# Side-chain swaps in an antibody against a MarR family regulator

The target was a bacterial transcriptional regulator of the MarR family. The modelled binding site covered two helical stretches and nearby loops, with a mix of charged, polar and nonpolar side chains.

Target sequence: MRPEDLRFQVLRHLEQKPDMTQRELAATLGISLGRVNYCVQALIERGFVKAANFRNSRNKRAYLYKLTPNGLTEKAALALRFLRRKEQERQALLQEIEALRAELGEASSHEQGEQ

Starting antibody Fv: VH: QVQLVQSGAEVKKPGASVKVSCKGSGYNFTRIFIHWVRQAPGQRLEWIGEILTGTGVTRYNQKFKGRVTLTVDISASTAYMELSSLRSEDTAVYYCARSDSNFGALEIWGQGTLVTVSS VL: DVVMTQSPLSLPVTPGEPASISCRSSQSLLDLDGNNFLNWYLQKPGQSPQLLIYGASNRASGVPDRFSGSGSGTDFTLKISRVEAEDVGVYYCMQYLDVPYTFGQGTKVEIK

Predicted complex (target, then binder):
């Protein structure tokens, strides 16, 4: 997973679920807890995310995350880059499909014309 | 009080499958990790995998990937581990355990299920 | 995989004496918040494992204060200040930094 895709996915998940734990993030994103911890700390250090400690109903330490205004702007910028990449991939795939259809149509026409 | 109660002992032949159930008693079955851990005779504990009950997201020890499937039935408060293509070295006691989402602490353990694989 | 190595593997003790068990990981278990992804379990004879220590140094609920955990990074220690007969069994450290989660070999504590 690209580093910017990881940042986007973390911001996206924390926006949607502010009490999501780092263990839940690691499992959901399929990465190590250390990578999640590093990413979350970097987002906090850069001012994109705030974290507040509290004790949950089991009296255990937990975190509540909130995207800052800069964090929402960063998420939007990352989302646009992600969307642009996916659109380029779609266009490249469509071009490949059309090229293959032309080859099969050309092969069919060539085969029919040889008679 | 929170408990995990596992299904009874199983005797299987090589190549068969086994499905072990793990029933939780309690209110909080919707946002926990259920882990599966086994212990072959005289061996250390070995982690098999985990399932996040609220989402069904799983992670597996790659050693077992392709042979193990973890599932959850939220309405029955029951987690399942299915292990296929059994071998004699799969003979072990299989435990389920729960952790909350914070510290990976396996706080509550089932009583264990002996699976014996013999020809 | 993160390799967990315990020492000693066998620990005969006299009741009332202290006991100390070492656990070493092949990579650091410390995060940037100062948390260590290391737990300790006790498996008493014929029983399921039970949690003793989480996060390297935090006693689980109901665990007597004679049990303490310490260490950071790659080196961890479980101490029993005064061993009691009920403390016999096999002690395991476990890391949960990365999948697969892995256990040490176990340390068998027994009364001599």
């Amino acid at each position: 997973m690209r580093p910017e895709d990881l940042r986007f996915q973390v911001l996206r998940h924390l926006e949607q679920k502010p009490d999501m734990t780092q263990r839940e993030l690691a499992a959901t994103l399929g990465i190590s807890l250390g990578r999640v911890n590093y990413c979350v700390q970097a987002l906090i250090e850069r001012g994109f995310v705030k974290a507040a400690n509290f004790r949950n109903s089991r009296n255990k330490r937990a975190y509540l995350y909130k995207l800052t205004p800069n964090g929402l702007t960063e998420k939007a910028a990352l989302a646009l880059r992600f969307l642009r990449r996916k659109e380029q991939e779609r266009q490249a795939l469509l071009q490949e499909i059309e090229a293959l259809r032309a080859e099969l149509g050309e092969a069919s026409s060539h085969e029919q014309g040889e008679q | 009080q929170v408990q995990l109660v596992q299904s009874g002992a199983e005797v299987k032949k090589p190549g068969a499958s086994v499905k072990v159930s793990c029933k939780g008693s309690g209110y909080n079955f919707t946002r926990i990790f259920i882990h599966w851990v086994r212990q072959a005779p005289g061996q250390r504990l070995e982690w098999i995998g985990e399932i996040l009950t609220g989402t069904g997201v799983t992670r597996y020890n790659q050693k077992f990937k392709g042979r193990v499937t973890l599932t959850v039935d939220i309405s029955a408060s029951t987690a399942y581990m299915e292990l296929s293509s059994l071998r004699s070295e799969d003979t072990a006691v299989y435990y389920c355990a729960r952790s909350d989402s914070n510290f990976g602490a396996l706080e509550i353990w089932g009583q264990g299920t002996l699976v014996t694989v013999s020809s | 995989d993160v390799v967990m190595t315990q020492s000693p593997l066998s620990l005969p003790v006299t009741p009332g004496e202290p006991a100390s068990i070492s656990c070493r990981s092949s990579q650091s278990l410390l995060d940037l918040d100062g948390n260590n992804f290391l737990n300790w379990y006790l498996q008493k004879p014929g029983q399921s494992p039970q949690l003793l220590i989480y996060g390297a140094s935090n006693r689980a609920s109901g665990v007597p204060d004679r049990f303490s955990g310490s260490g950071s990074g790659t080196d961890f220690t479980l101490k029993i200040s005064r061993v009691e007969a009920e403390d016999v069994g096999v002690y395991y450290c476990m890391q949960y930094l990365d999948v697969p989660y892995t256990f040490g070999q176990g340390t068998k504590v027994e009364i001599k």

All structures and binding effects described here were inferred by computation, not observed in experiments. The prefixes H: and L: mark the antibody's heavy and light chains, and residues without a prefix belong to the target. Numbering is sequential along each chain.

## Glycine in place of H:Phe103 and phenylalanine in place of L:Tyr101

Predicted affinity for this variant went up relative to the start, making it the running best. In CDR-H3, the phenylalanine had only grazed Arg23 and Arg61, and glycine stayed in faint contact with Arg23. In CDR-L3, both the old and new rings merely brushed Arg23.

Nearby, the backbone of L:Tyr96 gained a hydrogen bond to Arg23. Shedding an underused ring may have let the loops settle around that arginine, but neither swap could be credited alone.

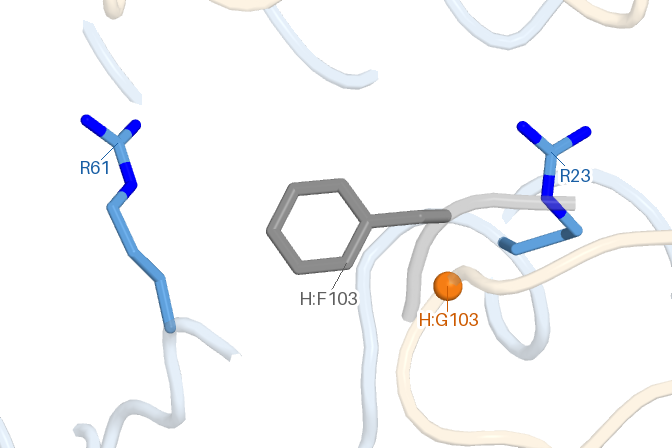
Glycine in place of H:Phe103 near Arg23 and Arg61, with the old side chain in gray, the new residue in orange and target residues in blue. Each close-up shows one of several predicted models, with close polar atoms joined by dashes; the text goes by what most predictions agree on, which may be fewer bonds.

## Aspartate in place of L:Leu97

This variant was predicted to come out ahead of the running best, and its swap was carried forward with the first two. The CDR-L3 leucine had rested against Leu33. Aspartate made a backbone-to-backbone hydrogen bond with Leu33 and also bonded to the backbone of Gly34. These target residues began a helix, where exposed amide groups generally welcome a negative side chain, a plausible reason for the gain.

Around Arg23, H:Glu50 regained a salt bridge seen in the starting design, and a backbone hydrogen bond from H:Gly103 replaced the one from L:Tyr96. The like charge of H:Arg59 also came close to Arg23.

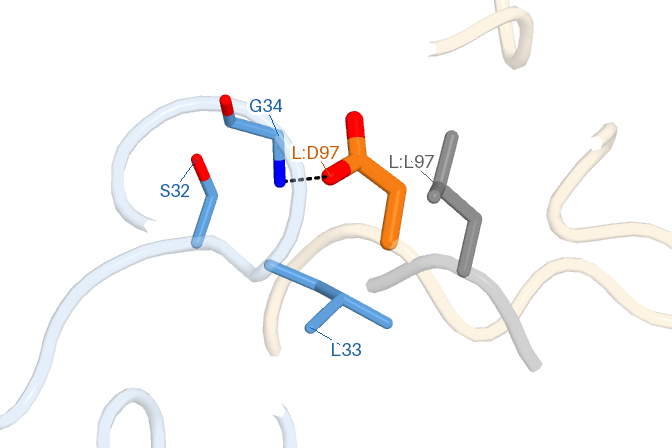
Aspartate in place of L:Leu97, beside Ser32, Leu33 and Gly34.

## Serine in place of H:Asn28

This swap left predicted binding about unchanged, and the running best stood. Neither side chain at this CDR-H1 position made lasting contact with the target, which probably explained the indifference.

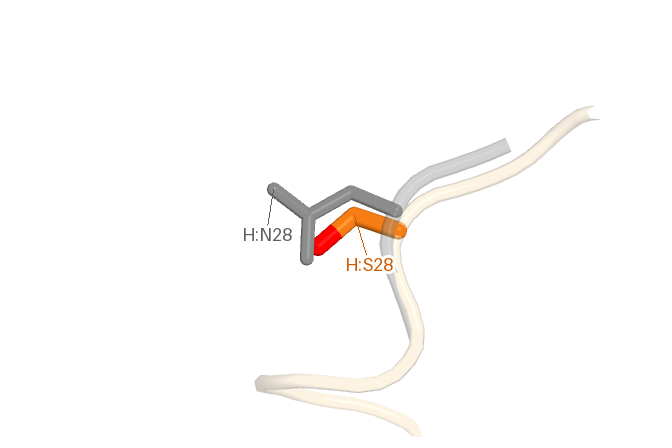
Serine in place of H:Asn28, with no target residue near enough to draw.

## Asparagine in place of H:Leu52

Predicted affinity for this variant fell far below that of the running best. The CDR-H2 leucine had lain against Glu24, whereas the variant could not be placed reliably on the target. Asparagine is similar in size but polar, so the position may have needed a nonpolar surface against the glutamate's carbon chain.

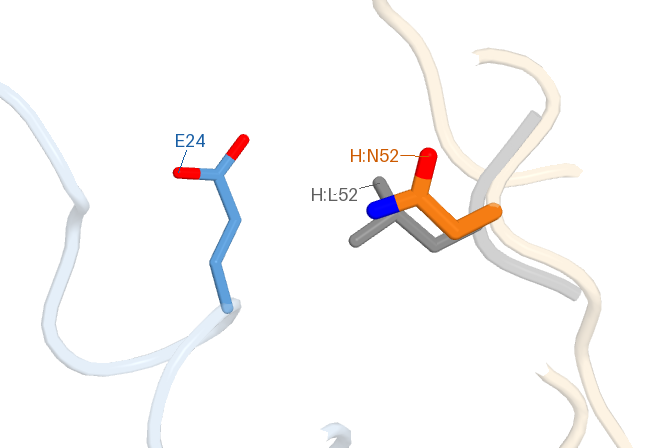
Asparagine in place of H:Leu52 near Glu24, with the variant laid onto the earlier design's pose.

## Threonine in place of H:Arg31 and leucine in place of L:Phe37

This pair was expected to finish behind the running best. In CDR-H1, the arginine had formed salt bridges with Asp19 and Glu24 and a hydrogen bond to the Asp19 backbone. Short, neutral threonine held no steady contact.

In CDR-L1, leucine kept the phenylalanine's contact with Leu33 but not with Gly34, and L:Asp31 lost its hydrogen bond to Asn37. Either swap could have contributed to the decline.

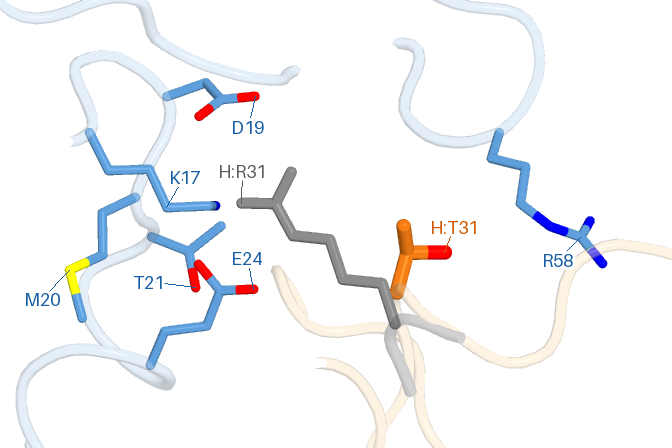
Threonine in place of H:Arg31, with target residues including Asp19 and Glu24.

## Isoleucine in place of both H:Arg31 and H:Leu52

Together these swaps greatly weakened modelled binding compared with the running best. No dependable pose emerged, so the new contacts were unknown. Isoleucine could not supply the arginine's charge for Asp19 and Glu24, and its earlier branching may have altered the fit that leucine had against Glu24.

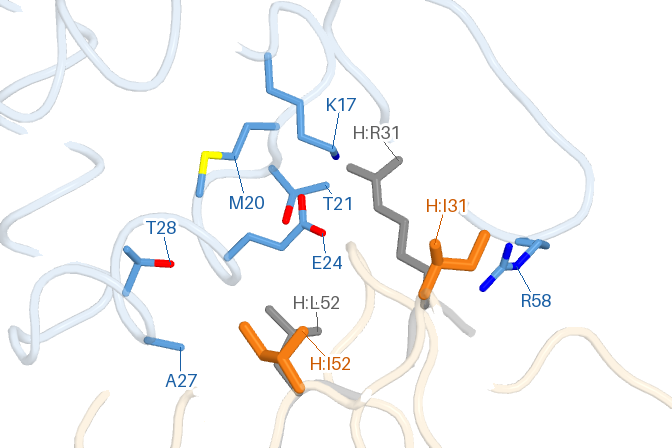
Isoleucine in place of H:Arg31 and H:Leu52, with Thr21, Glu24 and Ala27 among the target residues drawn.

## Aspartate in place of H:Asn102

Predicted affinity stayed about the same, and the running best was kept. The CDR-H3 asparagine had touched Thr21 and Asn59 and hydrogen-bonded to the Arg61 backbone. Aspartate retained the Thr21 contact and bonded to Asn56 instead, so one polar interaction seemed to compensate for another.

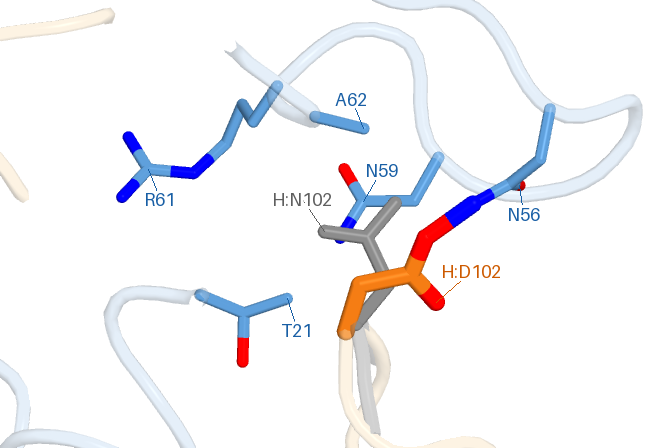
Aspartate in place of H:Asn102, among Thr21, Asn56, Asn59, Arg61 and Ala62.

## Isoleucine in place of H:Leu52 and arginine in place of H:Ser99

The prediction put this variant far behind the running best. Before the swaps, the leucine had leaned on Glu24 and the CDR-H3 serine had just reached Arg23; afterwards, the antibody's placement was uncertain. A bulky positive residue near Arg23 might have caused crowding or repulsion, though its effect could not be separated from the isoleucine's.

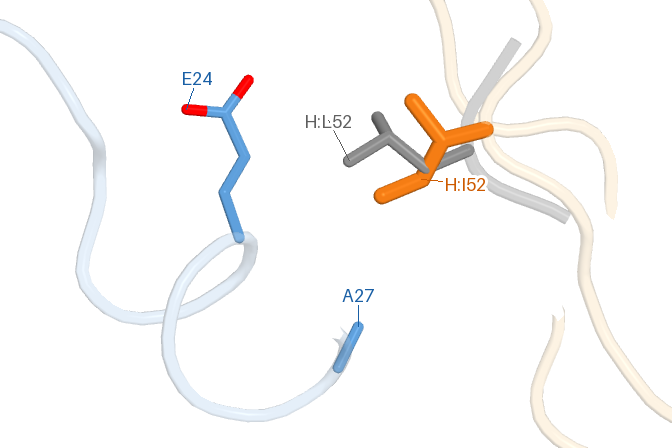
Isoleucine in place of H:Leu52 near Glu24 and Ala27, superimposed on the earlier design's pose.

## Tyrosine in place of H:Arg59 and glutamine in place of H:Ser101

These swaps sharply weakened predicted binding relative to the running best. Despite sitting near Arg23, the CDR-H2 arginine had packed against Ala27 and bonded to the Ile31 backbone. The CDR-H3 serine had hydrogen-bonded to Glu24 and, through its backbone, to Thr21. The replacements may have disrupted either set of contacts, but there was no trustworthy pose to show which.

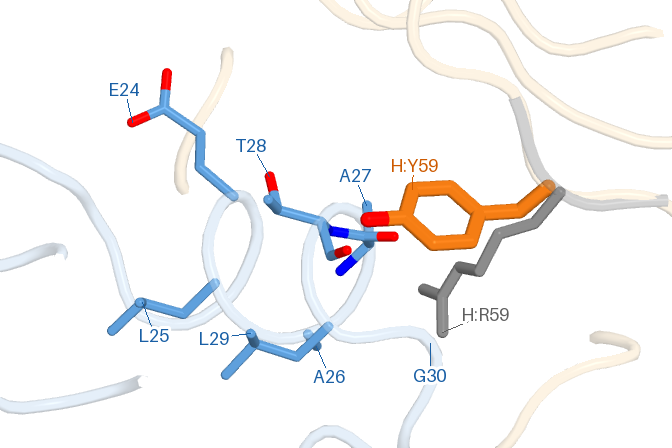
Tyrosine in place of H:Arg59 beside the stretch from Glu24 to Gly30, laid onto the earlier design's pose.

## Tyrosine in place of H:Gly103 and leucine in place of L:Asp97

Computed affinity dropped steeply from that of the running best. Tyrosine preserved the backbone hydrogen bond to Arg23 and added a bond to the Arg61 backbone, while the H:Asp100 backbone gained one to Arg23. Leucine kept the backbone bond with Leu33 but lost aspartate's bond to Gly34. L:Phe37 also lost touch with Gly34, and H:Arg59 no longer sat near Arg23.

The added hydrogen bonds thus did not ensure a better design. Losing the aspartate, restoring a large ring to CDR-H3, or both may have outweighed them.

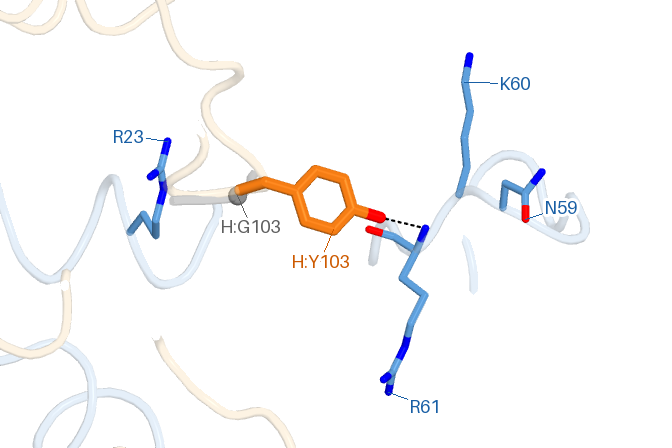
Tyrosine in place of H:Gly103, near Arg23, Asn59, Lys60 and Arg61.

## Glutamine in place of H:Arg31

This variant was predicted to trail the running best. Glutamine only skimmed Lys17 and Glu24, giving up the arginine's salt bridges and its bond to the Asp19 backbone. Polarity without charge appeared insufficient for this acidic patch.

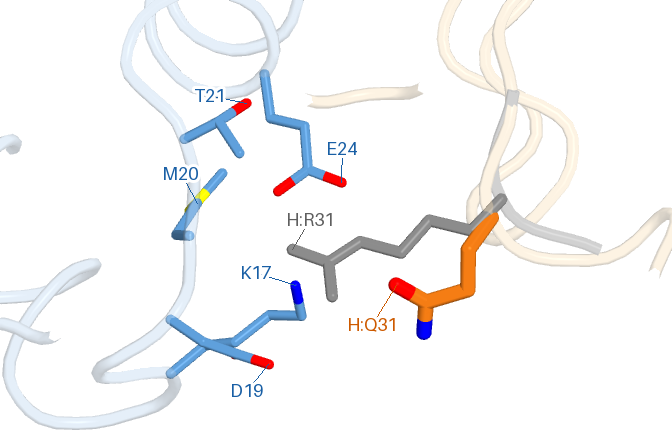
Glutamine in place of H:Arg31, near Lys17, Asp19, Met20, Thr21 and Glu24.

## Lysine in place of L:Asp97

This swap made modelled binding much weaker than in the running best. Lysine lost the aspartate's bonds to Leu33 and Gly34 and scarcely reached Leu33. The bond from H:Gly103 to Arg23 and the contact of L:Phe37 with Gly34 disappeared too. A long, positive side chain was probably a poor match for the partially positive start of the helix.

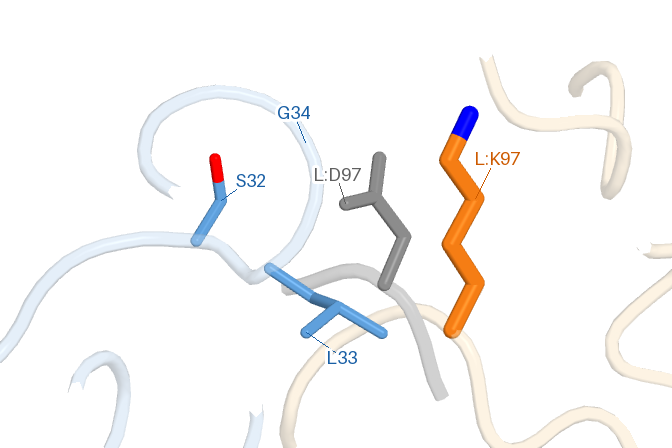
Lysine in place of L:Asp97, beside Ser32, Leu33 and Gly34.

## Isoleucine in place of H:Arg31

Predicted affinity went far down from the running best. Where arginine had engaged Asp19 and Glu24, isoleucine found no lasting partner, presumably lacking both reach and charge. This swap was therefore enough for a large predicted loss even with H:Leu52 intact.

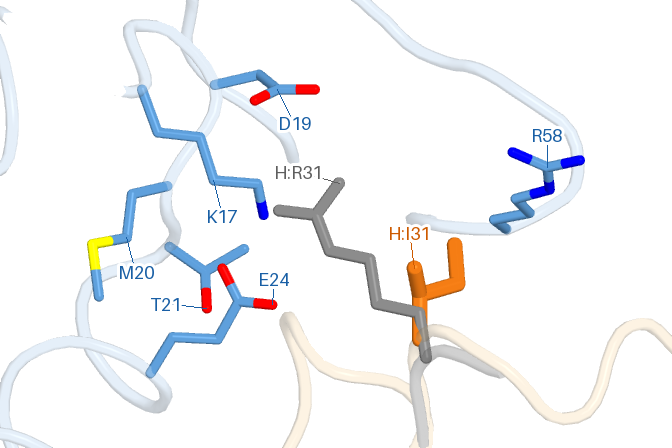
Isoleucine in place of H:Arg31, with target residues including Lys17, Asp19 and Glu24.

## Leucine in place of H:Phe33 and valine in place of H:Leu52

This variant was expected to land far behind the running best. The CDR-H1 phenylalanine had spanned Arg23, Glu24 and Ala27, with H:Leu52 also against Glu24. The variant gave no convincing bound arrangement. Both replacements were nonpolar but smaller, suggesting that size and shape mattered at one or both positions.

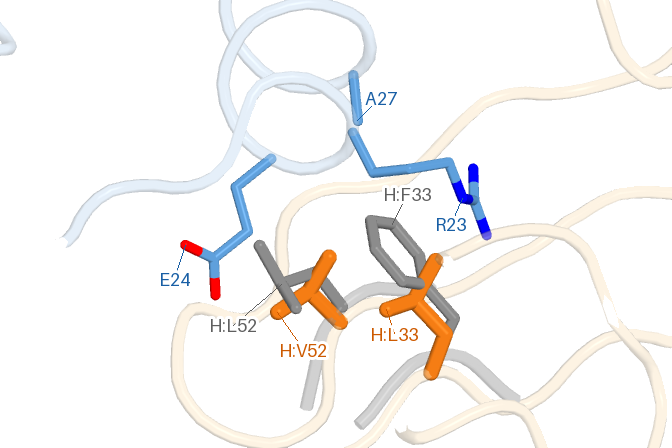
Leucine in place of H:Phe33 and valine in place of H:Leu52 near Arg23, Glu24 and Ala27, laid onto the earlier design's pose.

## Lysine in place of H:Arg31 and isoleucine in place of H:Leu52

This pair weakened predicted binding compared with the running best. Lysine kept the salt bridge and backbone contact with Asp19 but missed the bridge to Glu24. Isoleucine still lay against Glu24, while H:Asn102 lost contact with Thr21.

The decline was smaller than with isoleucine at both positions. Because those two variants differed only at heavy-chain position 31, the comparison supported a long, positive side chain there.

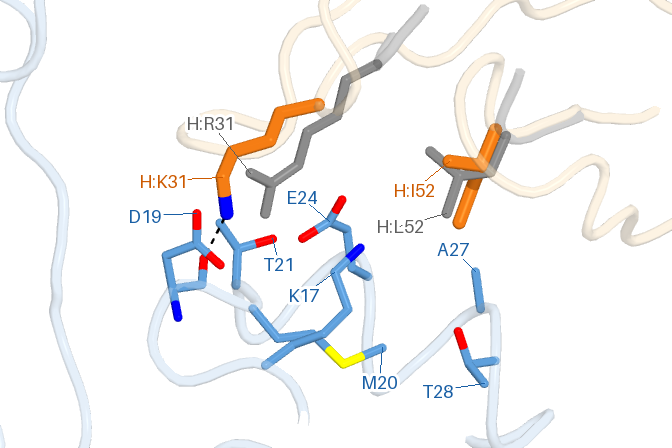
Lysine in place of H:Arg31 and isoleucine in place of H:Leu52, with target residues including Asp19, Thr21 and Glu24.

## The overall best and what the target wanted

The best design was the second variant, with glycine in place of H:Phe103, phenylalanine in place of L:Tyr101 and aspartate in place of L:Leu97. It was predicted to bind far better than the start, and its interface was modelled with moderate confidence.

Final sequence: VH: QVQLVQSGAEVKKPGASVKVSCKGSGYNFTRIFIHWVRQAPGQRLEWIGEILTGTGVTRYNQKFKGRVTLTVDISASTAYMELSSLRSEDTAVYYCARSDSNGGALEIWGQGTLVTVSS VL: DVVMTQSPLSLPVTPGEPASISCRSSQSLLDLDGNNFLNWYLQKPGQSPQLLIYGASNRASGVPDRFSGSGSGTDFTLKISRVEAEDVGVYYCMQYDDVPFTFGQGTKVEIK

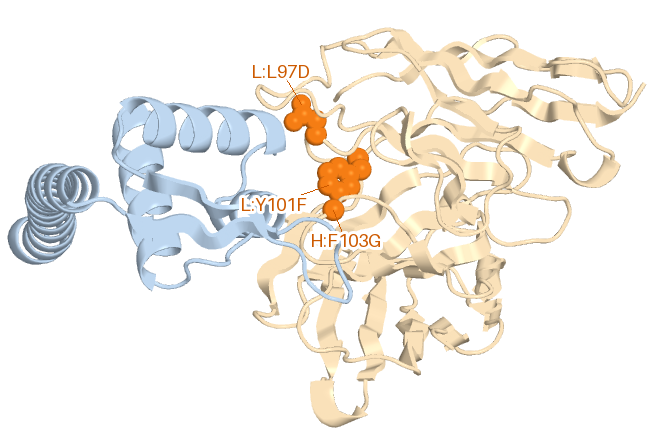
The whole final complex, with the target in pale blue, the binder in pale orange and side chains that differ from the start as orange spheres.

On the heavy chain, the predictions favored H:Arg31, whose long, positive side chain reached both Asp19 and Glu24. They also favored substantial nonpolar side chains against the helix bearing Glu24, supplied by H:Leu52 and H:Phe33, although the latter was never changed alone. Arg23 was held by acidic H:Glu50, polar H:His35 and the backbone of small H:Gly103.

On the light chain, the predictions favored short, negative L:Asp97 at the start of the helix bearing Leu33 and Gly34. Aromatic L:Phe37 and L:Tyr96 covered Leu33, while L:Asp31 and L:Asp33 hydrogen-bonded to Asn37, though their individual contributions were not isolated.

Conservative swaps at H:Asn28 and H:Asn102 made little predicted difference. The clearest things to avoid were a neutral residue in place of H:Arg31, polar asparagine in place of H:Leu52 and positive lysine in place of L:Asp97. Larger residues at H:Ser99, H:Ser101 and H:Gly103, and tyrosine in place of H:Arg59, also looked unfavorable, but only on the evidence of paired swaps.